Editing a minibinder against a mosquito MD-2-related protein

The target is the MD-2-related lipid-recognition domain-containing protein from Aedes albopictus.

Target sequence: MYELIIDSFDPEPNIDKDYLILYTVRVTRKQRNVYVISGSFEVTQNWGNQMQVLYTISAANKLGPPIMMGNSGFCDFYNSKNEVMQKVRENAKMPPDCPLAKGVYHIKDFELNEKMLPPMVPQGQYKAYVKMNSPDGKHVGAYTVQATVT

Starting binder sequence: MKEKKLIVELEGKTYTFPIEKDDEVDDGKEYPIIVFIDGEEYYGKAIIKNGNYEYKRKDSYEEMLK

A model of the two together, with the target as the first chain:
Amino acid sequence: MYELIIDSFDPEPNIDKDYLILYTVRVTRKQRNVYVISGSFEVTQNWGNQMQVLYTISAANKLGPPIMMGNSGFCDFYNSKNEVMQKVRENAKMPPDCPLAKGVYHIKDFELNEKMLPPMVPQGQYKAYVKMNSPDGKHVGAYTVQATVT
Amino acid sequence: MKEKKLIVELEGKTYTFPIEKDDEVDDGKEYPIIVFIDGEEYYGKAIIKNGNYEYKRKDSYEEMLK
Repeated sequence: MYELIIDSFDPEPNIDKDYLILYTVRVTRKQRNVYVISGSFEVTQNWGNQMQVLYTISAANKLGPPIMMGNSGFCDFYNSKNEVMQKVRENAKMPPDCPLAKGVYHIKDFELNEKMLPPMVPQGQYKAYVKMNSPDGKHVGAYTVQATVT
Repeated sequence: MKEKKLIVELEGKTYTFPIEKDDEVDDGKEYPIIVFIDGEEYYGKAIIKNGNYEYKRKDSYEEMLK
């Protein structure tokens, strides 16, 4: 058994406000050894499957390629079997419908857990990088989440 | 070192994923990697060849880890 603990959430500056506005989204300590993400974000126009999501998950202290990579339309990512995305949708009360409707969504003490990783993941630090592109292929924004598997 | 890539060929299409981490791993090792493309997950291994990673699909998670 292992724990998955959020170390940081680091969005890029200058996210394209035509698609996304981040209001204070921060990692805070809820209690001893429990770190959560809270805040709000605004979907400033509907997000459909013509938008692209690209992501990587890497072990921070190991050589080699990422352990996971993704390249898909936003709706394929949003409605995937990925446990992390399902838990984010539930936490922020985001509708299952895609395109994702324009609006403000609230992340309320979001916590990672071990069910969000494949089995037998080595202990250590991991970095998830997530990037979104507009329908015409232009960069919208990106963020990095660092986490520790203990 | 220049940017490395993971090159994945599926159903006659080629997908290129840039790898920004500049690590020296050119030793013929196979690295398990899960890729998500167009709504589907694929298990496989990446092996570095001539400066880029080539992808070899595996049938299952367990086969990927072997």

Every structure and every effect on binding described here is a computer prediction, not a measurement.

1. What comes of changing I to F at position 34 of the binder? This strand isoleucine forms backbone hydrogen bonds with target I67 and M69 and rests against target M68 and P118. Prediction: The edit underperforms in silico, so the starting design remains the incumbent, the best design so far. Phenylalanine keeps those contacts, but binder Y61 loses target P118, suggesting that the larger side chain crowds its neighbors.

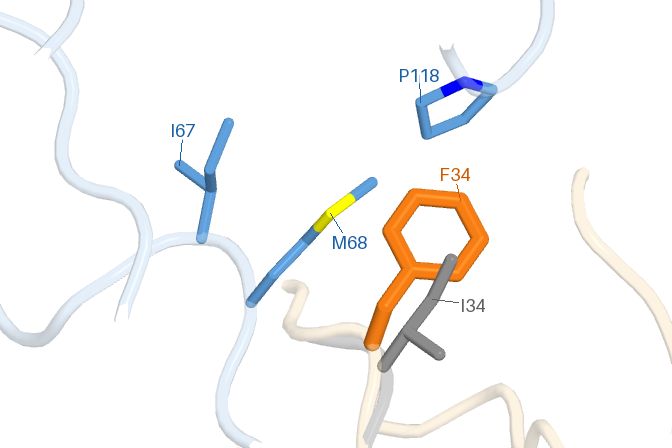
I to F at position 34 beside target I67, M68 and P118, with the old side chain gray, the new one orange and target residues blue. In every panel, a dashed line is a polar contact in that particular model; only those that persist from model to model count as bonds in the text.

2. How does G to Y at position 28 fare, in a binder loop where glycine has no steady contact with the target? Prediction: The edit is computed to be favorable and joins the incumbent. Tyrosine finds no steady partner either. Elsewhere, binder G39 gains a backbone hydrogen bond to target S72, binder I33 trades target P66 and I67 for P65, and binder Y31 loses target G64. These shifts do not clearly explain the gain.

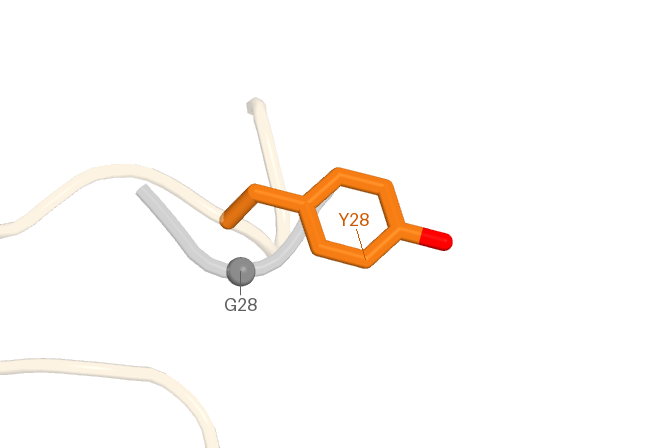
G to Y at position 28, with no target residue close enough to be drawn.

3. What about D to F at position 38? The binder's loop aspartate shares a backbone hydrogen bond with target N71 and lies near the like charge of target D76. Prediction: This design scores far below the incumbent. Phenylalanine only grazes target N71, S72 and D76, and binder F36 loses target S72 and F77. A small polar residue may suit this loop well enough to outweigh any charge repulsion.

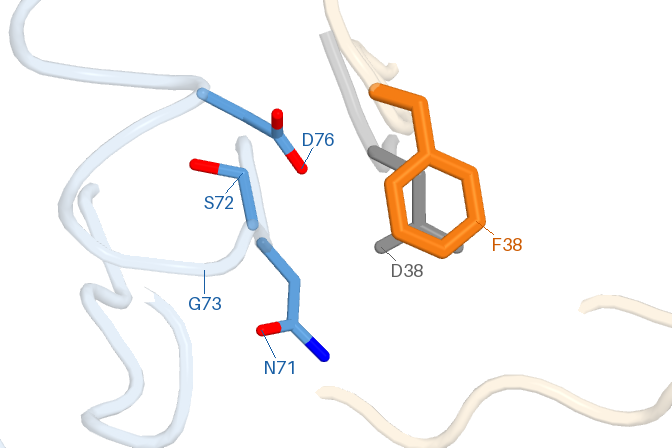
D to F at position 38, near target N71, S72, G73 and D76.

4. What follows from D to F at position 23, where the binder's loop aspartate leans on target L63? Prediction: The result is about level with the incumbent, and the edit is not kept. Phenylalanine lies against target G64 and P65 instead, perhaps exchanging one contact for others of similar worth.

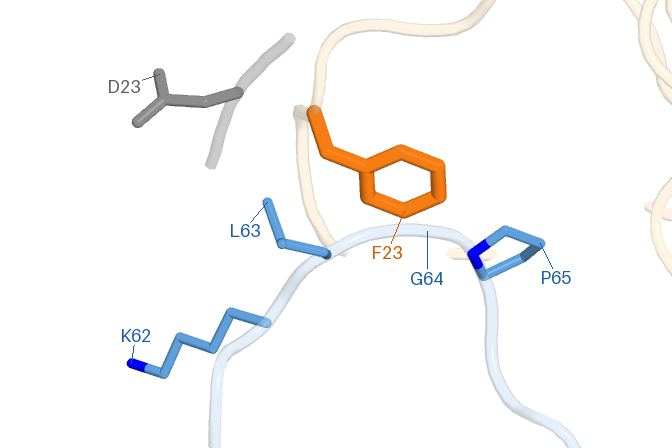
D to F at position 23, with target K62, L63, G64 and P65.

5. How does the binder respond to Y to F at position 31, a strand site touching target P65? Prediction: It comes out ahead and becomes the incumbent. Phenylalanine meets both P65 and P66 of the target. Binder Y28 now reaches target G64 and P65, and binder V25 meets target L63, though binder L6, D23 and I33 give up some contact. Removing the hydroxyl may let the ring settle better against the nonpolar proline rings.

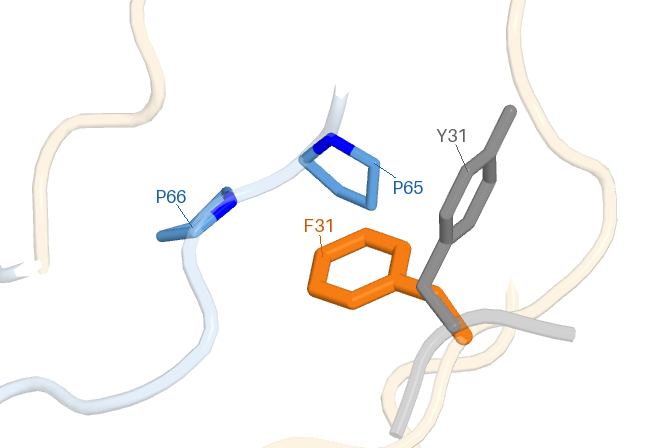
Y to F at position 31, beside target P65 and P66.

6. What does F to N at position 31 do, given that the binder's ring now rests on target P65 and P66? Prediction: The edit is computed to be strongly unfavorable, so phenylalanine stays. Asparagine keeps only target P65, while binder V25 and Y28 lose their hold on the same target loop. A small polar amide probably cannot replace the broad surface that an aromatic ring offers to prolines.

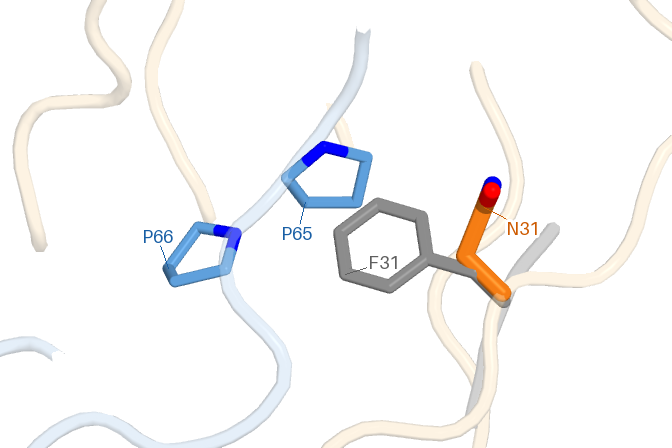
F to N at position 31, beside target P65 and P66.

7. Where does V to A at position 25 lead? This binder loop valine sits against target L63. Prediction: The design scores about the same as the incumbent, which is retained. Alanine has no steady target contact, so the touch on target L63 appears to contribute little.

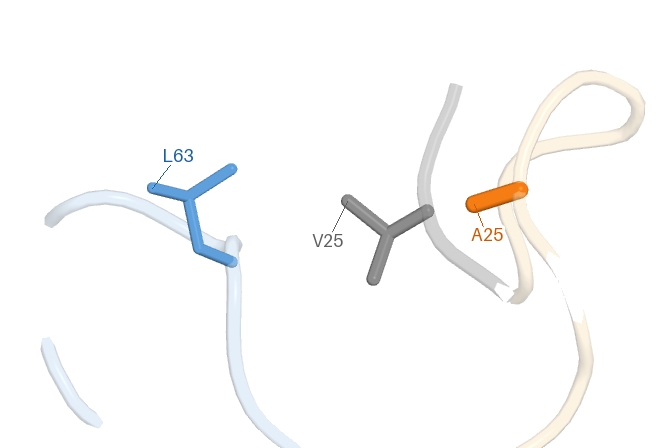
V to A at position 25, with target L63.

8. What happens when D to F at position 38 is tried with binder F31 in place? The aspartate still bonds through its backbone to target N71, close to target D76. Prediction: The edit underperforms in silico, though less severely than in step 3, and is dropped. Phenylalanine again loses the hydrogen bond and merely brushes target N71, S72 and D76. The ring seems a poor fit for this loop in either background.

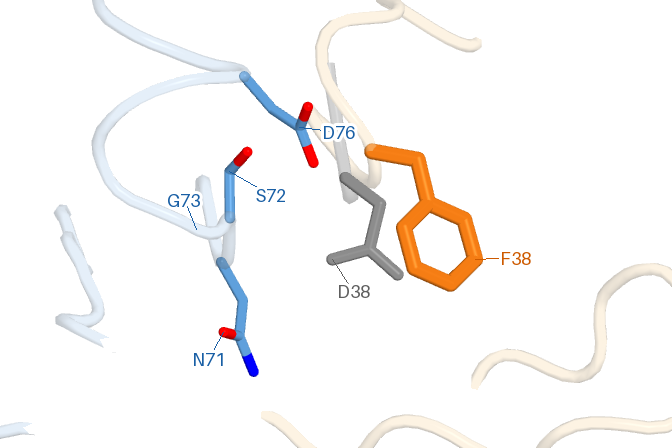
D to F at position 38 in the binder carrying F31, near target N71, S72, G73 and D76.

9. How does E to Y at position 41 turn out, on a binder strand where glutamate hardly reaches target M68? Prediction: It comes out behind the incumbent and is set aside. Tyrosine forms a hydrogen bond with target N82, and binder F36 gains contact with target G70. The contacts do not explain the decline, a reminder that an added hydrogen bond need not improve predicted binding.

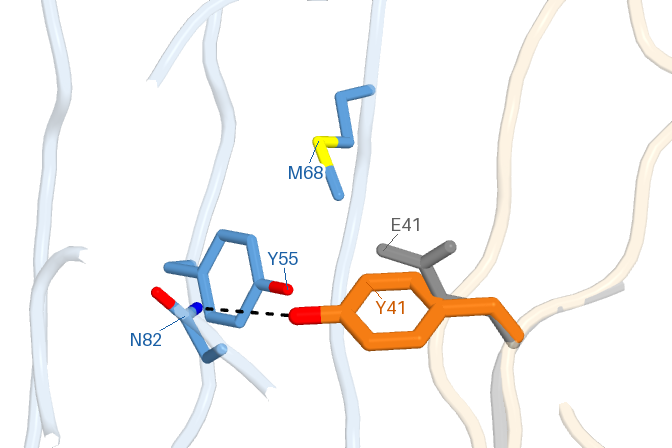
E to Y at position 41, with target Y55, M68 and N82.

10. What is the effect of D to H at position 38, replacing the binder aspartate that pairs with the backbone of target N71 near target D76? Prediction: The design scores far below the incumbent. Histidine preserves the backbone bond, yet binder F36 loses target S72 and F77, and binder V25 loses target L63. That bond alone is evidently not enough, and a ring here may distort a loop that aspartate supports.

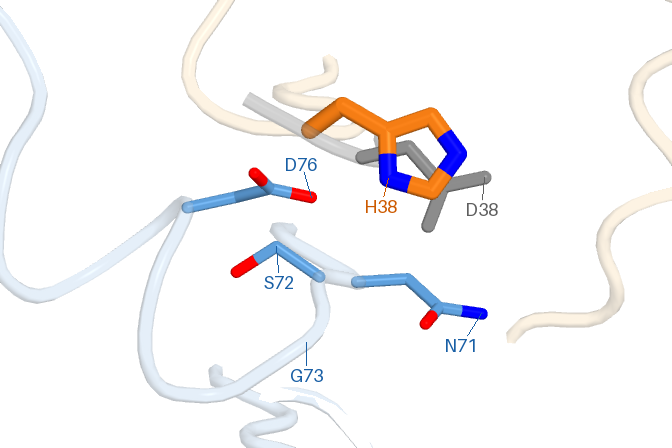
D to H at position 38, near target N71, S72, G73 and D76.

11. What comes of F to L at position 36? This binder strand residue nestles among target Y55, S72, F77 and S80, with backbone hydrogen bonds to target M69 and N71. Prediction: The edit is computed to be unfavorable and is not kept. Leucine holds the backbone bonds, but its side chain reaches only target Y55. It probably gives up the ring's wider fit without offering anything in return.

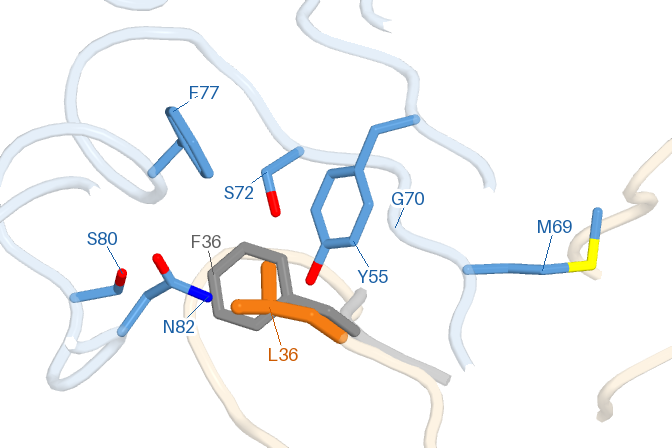
F to L at position 36, among target residues including Y55, S72, F77 and S80.

12. How does F to D at position 36 fare, replacing the same binder ring amid target Y55, S72, F77 and S80? Prediction: It comes out roughly even with the incumbent, which keeps phenylalanine. Aspartate retains the backbone bonds, touches target Y55 and G70, and hydrogen bonds to that tyrosine, while binder E41 settles against target M68. The polar bond, which leucine cannot make, may compensate for the missing ring.

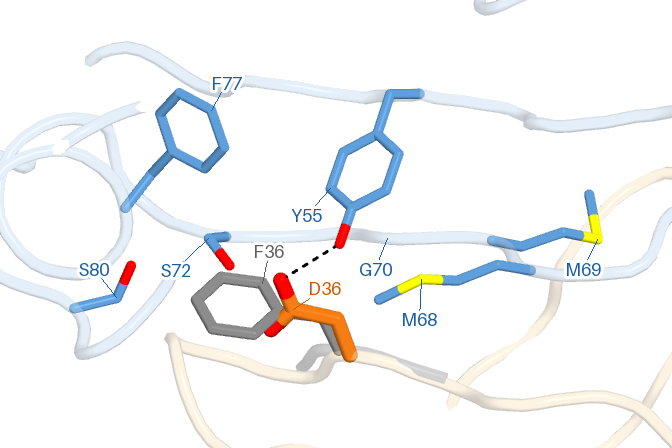
F to D at position 36, among target residues including Y55, G70, S72 and F77.

13. What about I to W at position 34, where the binder's isoleucine pairs with the backbone of target I67 and M69 and contacts target M68 and P118? Prediction: The edit underperforms in silico by a wide margin. Tryptophan keeps those partners, but binder F36 loses target S72, F77 and S80 and meets M68 instead. As in step 1, extra bulk here seems to disturb a neighbor's contacts.

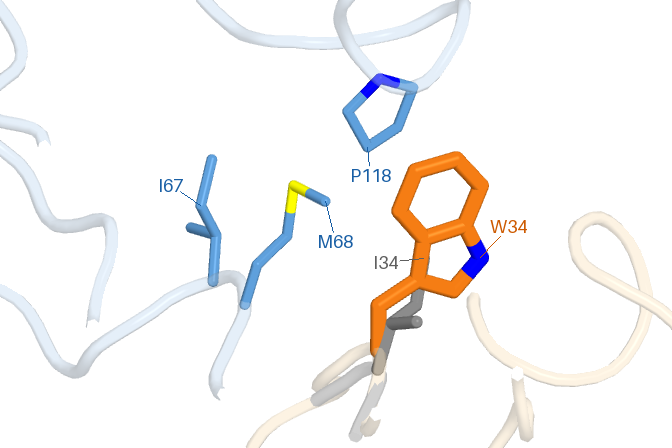
I to W at position 34, beside target I67, M68 and P118.

14. What does I to A at position 19 do to a binder strand site that lies against target P66 and M69? Prediction: The design falls far behind the incumbent. Alanine only skims target P65 and P66, and binder V25 and Y28 lose the target loop. New contacts by binder L6, F17 and F36 do not make up for this. Isoleucine probably supplies nonpolar bulk that supports this side of the interface.

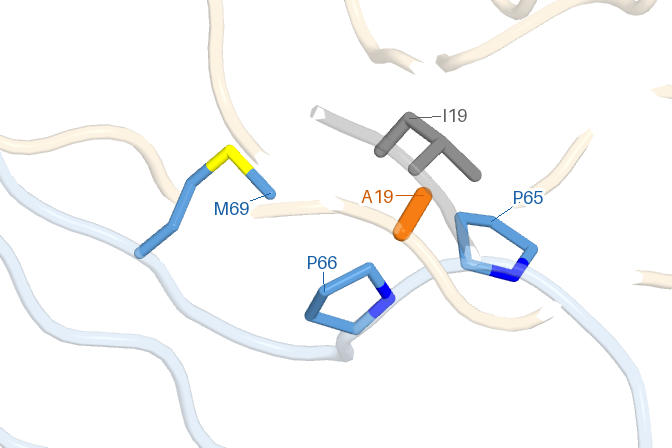
I to A at position 19, with target P65, P66 and M69.

15. Where does P to Y at position 18 lead, given that this binder strand proline makes only glancing contact with target M69? Prediction: The design outperforms the incumbent in silico and replaces it. Tyrosine touches target M69 just as lightly, so the contacts offer no explanation. One possibility is a more regular strand, since proline restricts the backbone and lacks an amide hydrogen.

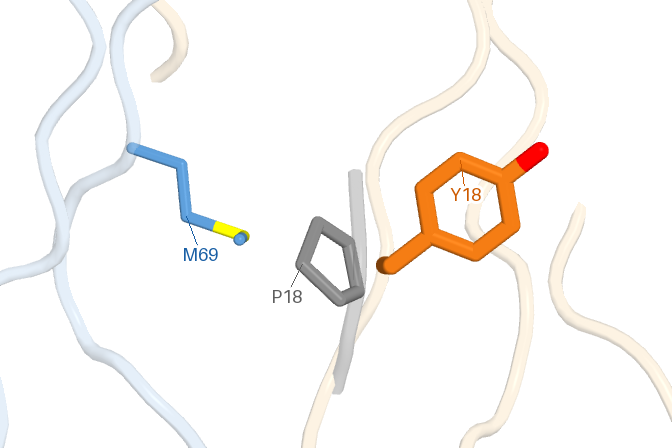
P to Y at position 18, with target M69.

16. What follows from R to Y at position 57, a binder strand site with no lasting target contact? Prediction: The edit is computed to be about neutral and is not carried forward. Tyrosine also makes no steady contact, which probably explains why it matters so little.

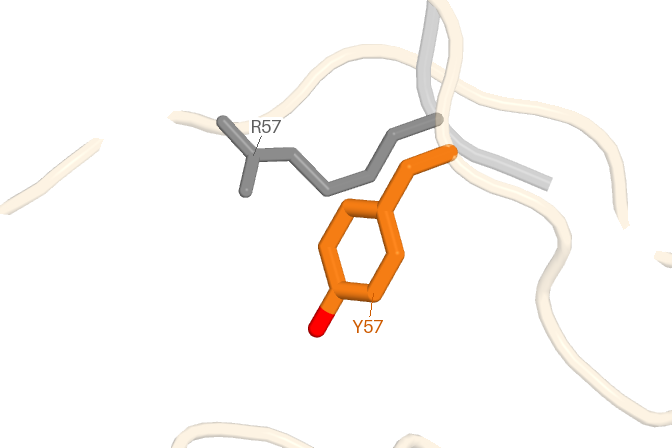
R to Y at position 57, with no target residue near enough to be shown.

17. How does G to H at position 39 turn out? The binder's loop glycine makes a backbone hydrogen bond to target S72. Prediction: The design scores far below the incumbent, so glycine stays. Histidine loses that bond and scarcely reaches target D76, while binder F36 parts from target S72 and F77. The loop may depend on a backbone shape that glycine adopts more easily.

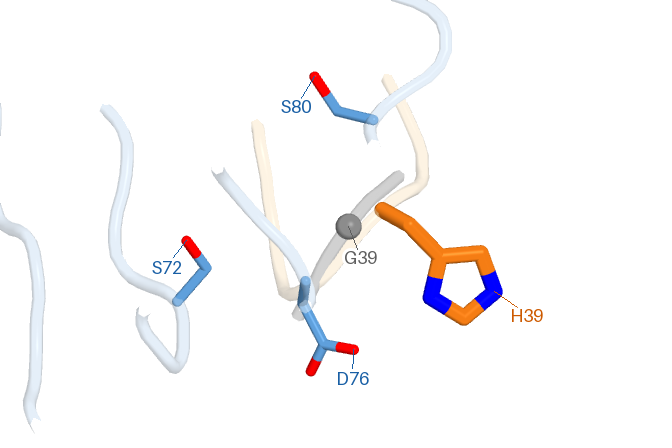
G to H at position 39, near target S72, D76 and S80.

18. What is the effect of F to Y at position 17, where the binder's strand phenylalanine lies across target M69, G70 and N71? Prediction: The edit is computed to be strongly unfavorable and is discarded. Tyrosine keeps target M69 and N71 but loses G70. Nearby contacts also rearrange, with binder I19 losing target M69, binder Y28 losing target P65 and binder F31 trading target P66 for G64. The added hydroxyl may be hard to accommodate, shifting how the binder sits.

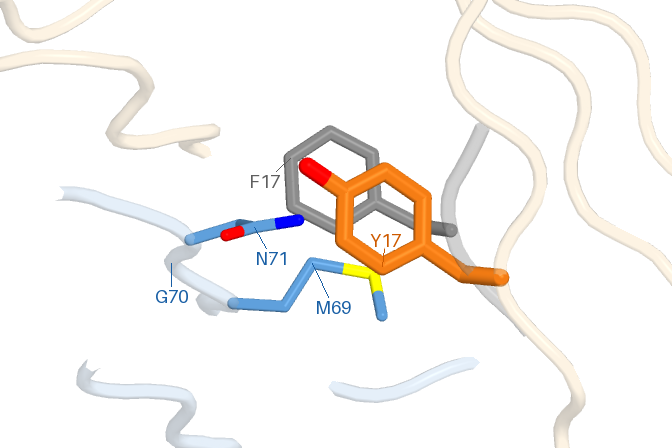
F to Y at position 17, beside target M69, G70 and N71.

The best design is the incumbent from step 15, which carries G to Y at position 28, Y to F at position 31 and P to Y at position 18. It comes out far ahead of the starting design in the prediction, and its interface is modelled with confidence.

Final binder sequence: MKEKKLIVELEGKTYTFYIEKDDEVDDYKEFPIIVFIDGEEYYGKAIIKNGNYEYKRKDSYEEMLK

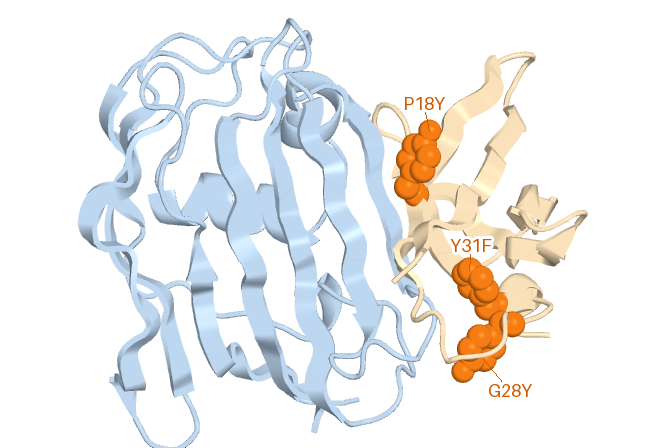
The whole final complex, with the target pale blue, the binder pale orange and the side chains that differ from the start as orange spheres.

What does this target want from a binder? The predictions favor a strand that pairs with the backbone of target I67, M69 and N71 through binder positions 34 and 36. Isoleucine suits position 34, where larger aromatic residues are best avoided. Position 36 takes phenylalanine, reaching target Y55, S72, F77 and S80, although an aspartate bonded to target Y55 does about as well. Leucine falls short there. In the following binder loop, the predictions favor keeping D38 and G39 over the rings tried, despite the nearby negative charge of target D76.

Along the target stretch from P65 to N71, the predictions favor substantial nonpolar side chains on the binder: phenylalanine at 17, isoleucine at 19 and phenylalanine at 31. A hydroxyl on either ring is disfavored, as is a small residue at 19 or 31. Binder I33, against target P66 to M69, and binder Y61, against target P118 and P119, also line the modelled interface but are untested by edits. Tyrosines at binder positions 18 and 28 are favored, possibly for indirect reasons, while the edits tried at 23, 25 and 57 make little difference to predicted binding.